A binder for this site on the Transposase DDE domain-containing protein from Photobacterium faces a mixed chemical problem. Helices and a loop place nonpolar and aromatic side chains beside charged ones, so covering the greasy patches risks stripping water from polar groups that then need partners.

Target sequence: MKQAASCYQAFFSAEDRFLNPHIVPGFEPDVIVDFIQSGLTLAGCYQSGTQMPNPLLQELFLRRVFFNLLQAINHRGHSRIFRRVCWDYLHCPLLALKKFYGNSEDGRRRFQRLQREIRQVQHSSGF

Starting antibody Fv: VH: QVQLVQSGAEVKKPGSSVKVSCKASGYSFDLLVIHWVRQAPGQGLEWMGWIAPGLDKTQYNEKFKGRVTITADKSTSTAYMELSSLRSEDTAVYYCARKFNSTEYWGQGTTVTVSS VL: DIQMTQSPSSLSASVGDRVTITCKASQNIRKQVAWYQQKPGKAPKSLISSASLLHSGVPSRFSGSGSGTDFTLTISSLQPEDFATYFCQQDYSRPYTFGQGTKVEIK

All structures and outcomes here come from computation, and none from experiment. Binder residues are labelled VH or VL and numbered sequentially along each chain. The starting Fv is the first working design.

Trial 1. VH Asp30 grazes target Tyr89. How does mutating VH aspartate 30 to isoleucine stack up against the working design?

Prediction: Far behind it. No reliable binding pose emerges, a loss that the faint original contact does not explain.

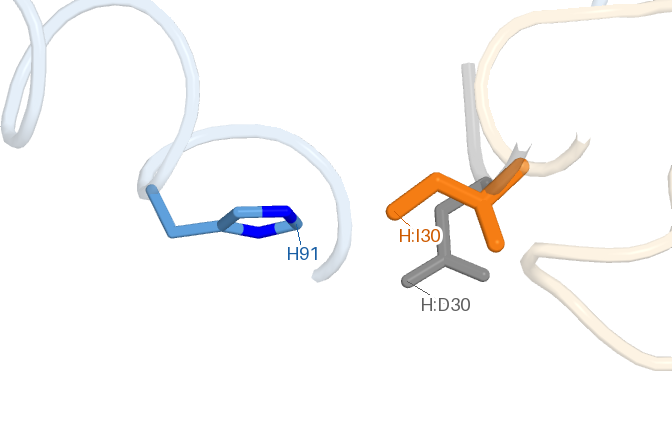
VH aspartate 30 to isoleucine beside target His91, with the old side chain gray, the new one orange and the target blue. These views use one predicted model apiece and draw its polar contacts as dashes; the text counts only contacts that most of the models share.

Trial 2. VH His35 hydrogen-bonds to target Asp30. Does VH histidine 35 to asparagine raise, lower or preserve binding?

Prediction: It lowers modelled binding sharply, and the binder cannot be placed with confidence. Asparagine can donate hydrogen bonds too, but may be too short to reach this carboxylate.

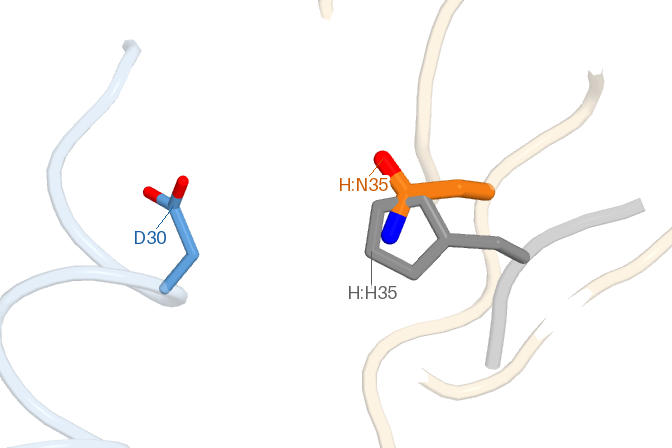
VH histidine 35 to asparagine, with target Asp30.

Trial 3. VH Asp56 has no lasting contact, while VL Arg94 lies against target Gly26, bonds to the Phe27 backbone and forms a salt bridge with Glu28. How do VH aspartate 56 to glycine and VL arginine 94 to serine change affinity?

Prediction: They probably lower it. The pose becomes uncertain. Losing arginine's reach and charge is a plausible cause, though the glycine may contribute.

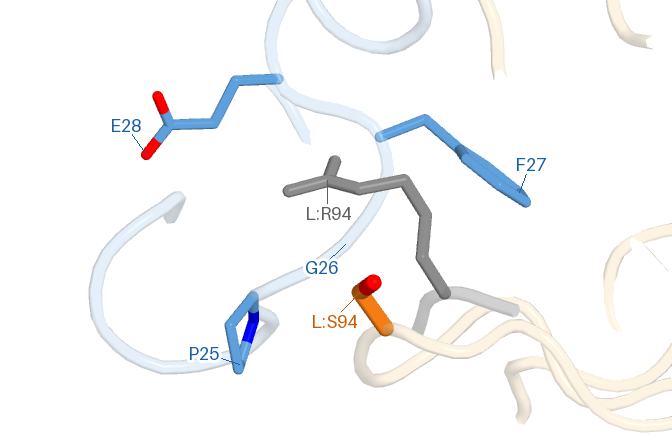
VL arginine 94 to serine, with target Pro25, Gly26, Phe27 and Glu28.

Trial 4. VH Gly54 makes no consistent contact, and VH Ser102 brushes target Ala10. Would VH glycine 54 to lysine with VH serine 102 to glycine hurt the binder's grip?

Prediction: No, the computed grip improves greatly, and both mutations enter the working design. VH Lys54 rests on target Tyr89, while VH Gly102 still brushes Ala10. VH Leu55 gains target Asp88, and VH Lys99 pairs with target Asp34, though it also nears the like-charged Arg17. A contact with target Cys92 and a hydrogen bond to the Ala10 backbone disappear. Lysine's hydrocarbon stem may suit the aromatic ring, and glycine may let its loop settle, but neither is tested alone.

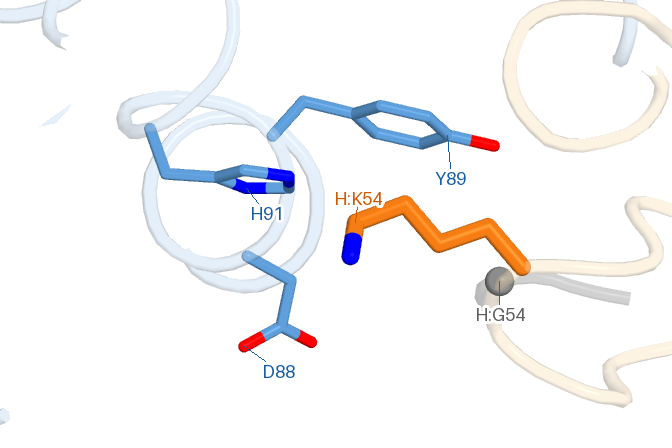
VH glycine 54 to lysine, with target Asp88, Tyr89 and His91.

Trial 5. VH Gly102 lightly touches target Ala10. After VH glycine 102 to tyrosine, does the binder hold on more or less avidly?

Prediction: Much less avidly, it seems. The ring presses against target Ala10, but VH Lys99 loses its salt bridge to target Asp34 and VH Asn101 its backbone bond to target Gln37. Despite contacts gained elsewhere, the added bulk probably distorts the loop.

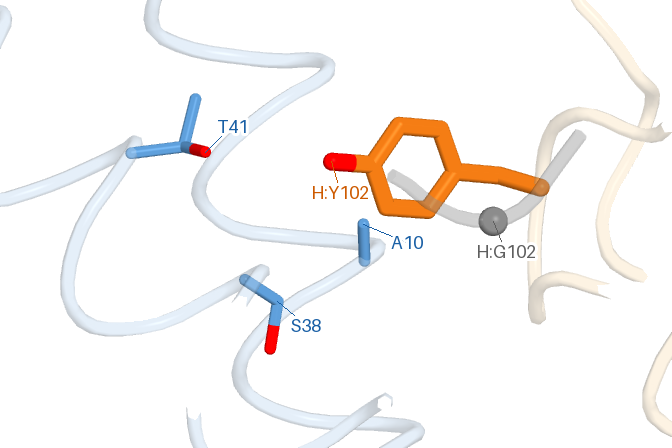
VH glycine 102 to tyrosine, with target Ala10, Ser38 and Thr41.

Trial 6. VH Asp30 skims target Tyr89, and VH Phe100 leans on target Gln37. With VH aspartate 30 to histidine and VH phenylalanine 100 to leucine, how would affinity compare with the working design's?

Prediction: Much lower affinity is expected. VH His30 grazes target Tyr89 and His91, and VH Leu100 keeps the Gln37 contact. However, VH Leu31 loses target Val33, Ile36 and Gln37, suggesting that the pair disturbs neighbouring packing.

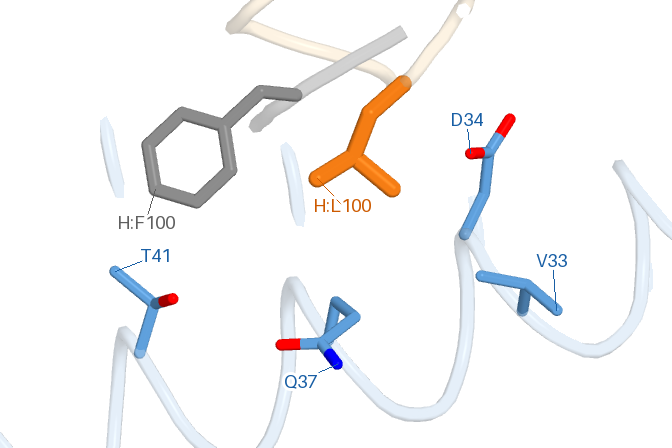
VH phenylalanine 100 to leucine, with target Val33, Asp34, Gln37 and Thr41.

Trial 7. VH Leu55 nestles against target Val85, Asp88 and Tyr89. Where does VH leucine 55 to histidine stand against the working design?

Prediction: Far behind it, with no dependable pose. A polar ring is probably a poor substitute for leucine against valine and tyrosine.

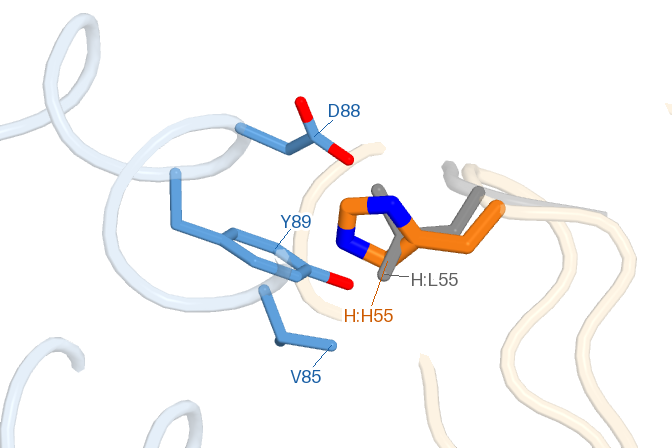
VH leucine 55 to histidine, with target Val85, Asp88 and Tyr89.

Trial 8. Starting from those same three contacts, does VH leucine 55 to phenylalanine raise, lower or preserve binding?

Prediction: It lowers computed binding greatly. Phenylalanine keeps all three and reaches target Phe27, but the binder moves. Since both rings fare badly, leucine's size and shape probably matter as well as its nonpolar character.

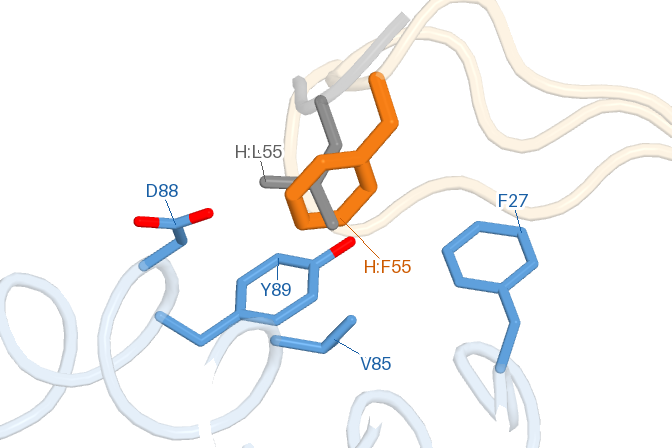
VH leucine 55 to phenylalanine, with target Phe27, Val85, Asp88 and Tyr89.

Trial 9. VH Phe100 rests on target Gln37, and VL Leu53 brushes target Gln9 and Ser13. How do VH phenylalanine 100 to proline and VL leucine 53 to aspartate change affinity?

Prediction: They probably lower it severely. No trustworthy pose is found. Proline may constrain the loop, or aspartate may bring an unpaired charge to the interface.

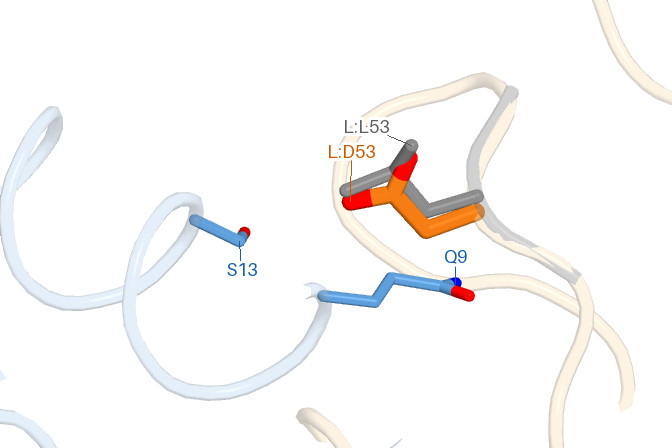
VL leucine 53 to aspartate, with target Gln9 and Ser13 and the variant overlaid on the earlier pose.

Trial 10. VH Trp50 covers target Pro29, while VL Tyr92 skims target His22, Ile23 and Glu28. Would VH tryptophan 50 to tyrosine with VL tyrosine 92 to histidine hurt the grip?

Prediction: No, binding should hold steady, and the working design is unchanged. VH Tyr50 still covers Pro29, and VL His92 grazes target Arg17. Either aromatic face at VH 50 seems able to support the proline.

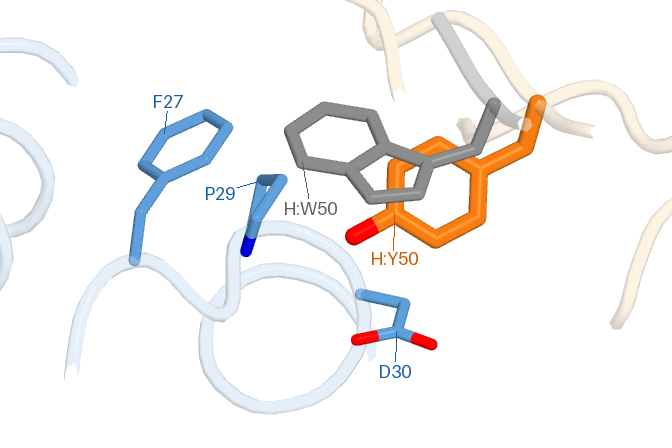
VH tryptophan 50 to tyrosine, with target Phe27, Pro29 and Asp30.

Trial 11. VH Phe100 contacts target Gln37, and VL Arg30 just reaches target Asn20, His22 and Ile23. After VH phenylalanine 100 to histidine and VL arginine 30 to threonine, is binding more or less avid?

Prediction: Far less avid in the model. The binder shifts, VH His100 only brushes target Asp34, and VL Thr30 has no stable partner. Lost packing against Gln37 may be part of the cause.

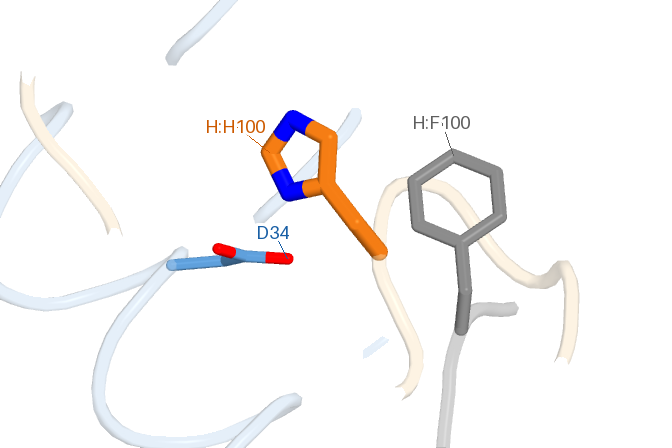
VH phenylalanine 100 to histidine, with target Asp34 and the old binder overlaid on the new pose.

Trial 12. VL Tyr96 lightly touches target Arg17 and Glu28. If the only difference from the working design is VL tyrosine 96 to arginine, how does affinity compare?

Prediction: Higher affinity is expected, and the mutation joins the working design. VL Arg96 merely grazes target Phe27, but VL Arg94 now packs against target Gly26 and Phe27, and VH Leu31 regains target Cys92. The benefit may be indirect, through better seating of other residues.

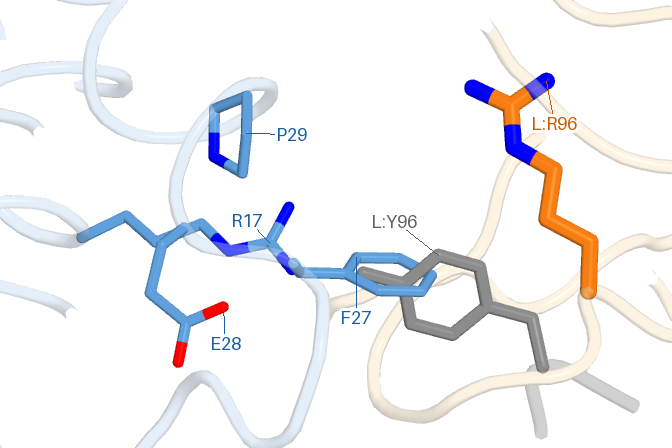
VL tyrosine 96 to arginine, with target Arg17, Phe27, Glu28 and Pro29.

Trial 13. VH Val33 fits against target Pro29, Asp30 and Val33. How does VH valine 33 to lysine measure up to the working design?

Prediction: It falls far behind. Lysine keeps target Val33 and forms a salt bridge with Asp34, but the binder moves. Although other new contacts form, VH Tyr27 loses target Gln37 and VH Leu31 loses target Tyr89 and Cys92. The charge pair apparently cannot repay the displaced packing.

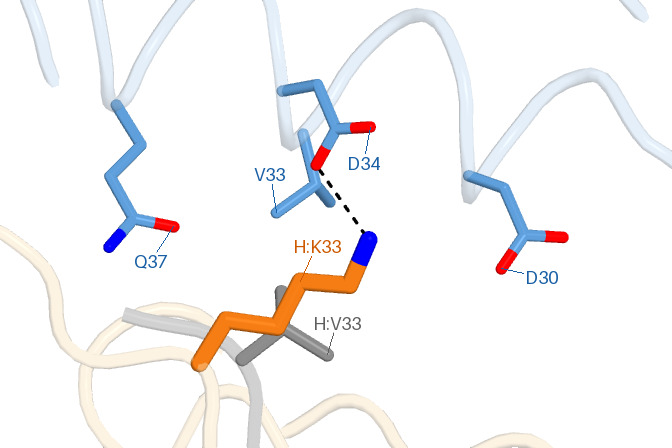
VH valine 33 to lysine, with target Asp30, Val33, Asp34 and Gln37 and the old binder overlaid on the new pose.

Trial 14. VH Phe100 lies on target Gln37, and VL Tyr92 now skims target Arg17, His22 and Phe27. Do VH phenylalanine 100 to leucine and VL tyrosine 92 to tryptophan raise, lower or preserve binding?

Prediction: They lower modelled binding. VL Trp92 settles on target His22 and Val24, and VH Leu100 retains Gln37, but VH Tyr27 loses that glutamine and VH Leu31 loses target Cys92. The leucine, shared with trial 6, may unsettle nearby packing, though it is never tested alone.

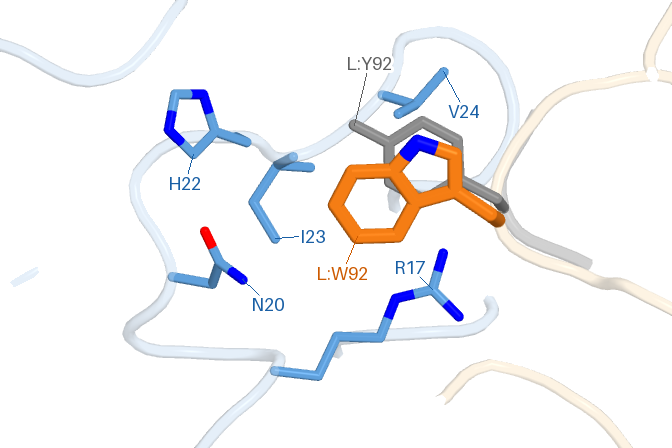
VL tyrosine 92 to tryptophan, with target Arg17, Asn20, His22, Ile23 and Val24.

Trial 15. VL Leu53 brushes target Gln9 and Ser13, while VL Asp91 holds target Arg17 by a salt bridge and a backbone hydrogen bond. How do VL leucine 53 to tryptophan and VL aspartate 91 to asparagine change affinity?

Prediction: They probably leave it unchanged, and neither is kept. VL Trp53 lies more fully against Gln9 and Ser13, while VL Asn91 retains only the backbone bond. Added packing may offset the lost salt bridge.

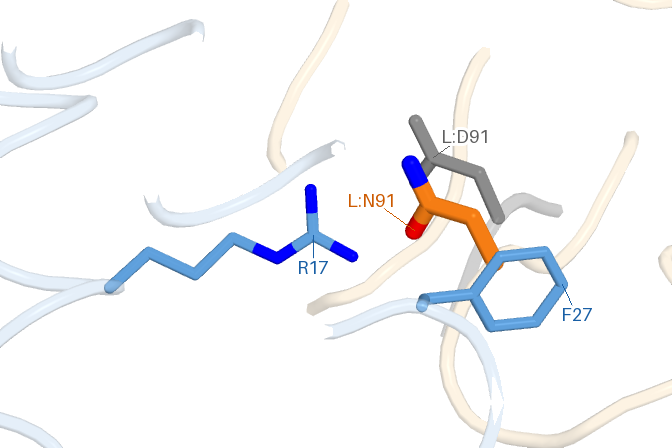
VL aspartate 91 to asparagine, with target Arg17 and Phe27.

The best design overall comes from trial 12 and is predicted to bind far better than the start, with a confidently modelled interface. It carries VH glycine 54 to lysine, VH serine 102 to glycine and VL tyrosine 96 to arginine.

Final design: VH: QVQLVQSGAEVKKPGSSVKVSCKASGYSFDLLVIHWVRQAPGQGLEWMGWIAPKLDKTQYNEKFKGRVTITADKSTSTAYMELSSLRSEDTAVYYCARKFNGTEYWGQGTTVTVSS VL: DIQMTQSPSSLSASVGDRVTITCKASQNIRKQVAWYQQKPGKAPKSLISSASLLHSGVPSRFSGSGSGTDFTLTISSLQPEDFATYFCQQDYSRPRTFGQGTKVEIK

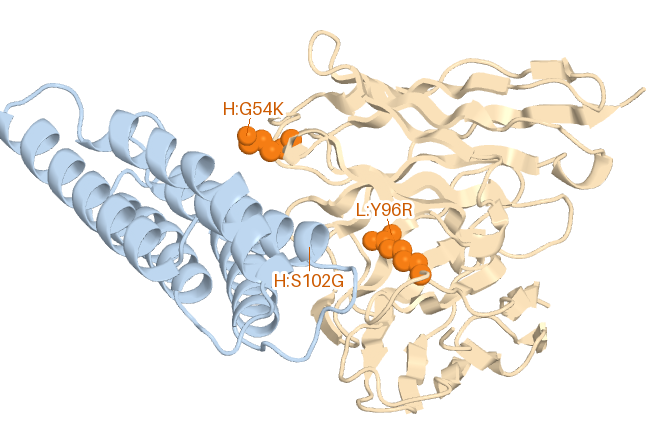
The final complex, with the target pale blue, the binder pale orange and side chains that differ from the start as orange spheres.

Against this target, the predictions favor compact nonpolar side chains on the helices: VH Leu31 against target Ile36, Tyr89 and Cys92, VH Val33 against target Pro29 and Val33, and VH Leu55 against target Val85 and Tyr89. They favor aromatic rings at VH 50 for target Pro29 and, on evidence from paired mutations, at VH 100 for target Gln37. Lysine at VH 54 with glycine at VH 102 is preferred, as is arginine at VL 96.

The favored design also gives the target's charges partners: VH His35 and VL Arg94 for target Asp30, and VL Gln32 and VL Asp91 for target Arg17, although that last salt bridge may be tradable for packing. The predictions argue against rings at VH 55, bulk at VH 102, a long charged side chain at VH 33, and replacing VH Asp30 or VH His35. They tend to disfavor a new contact that comes at the price of moving the rest of the interface.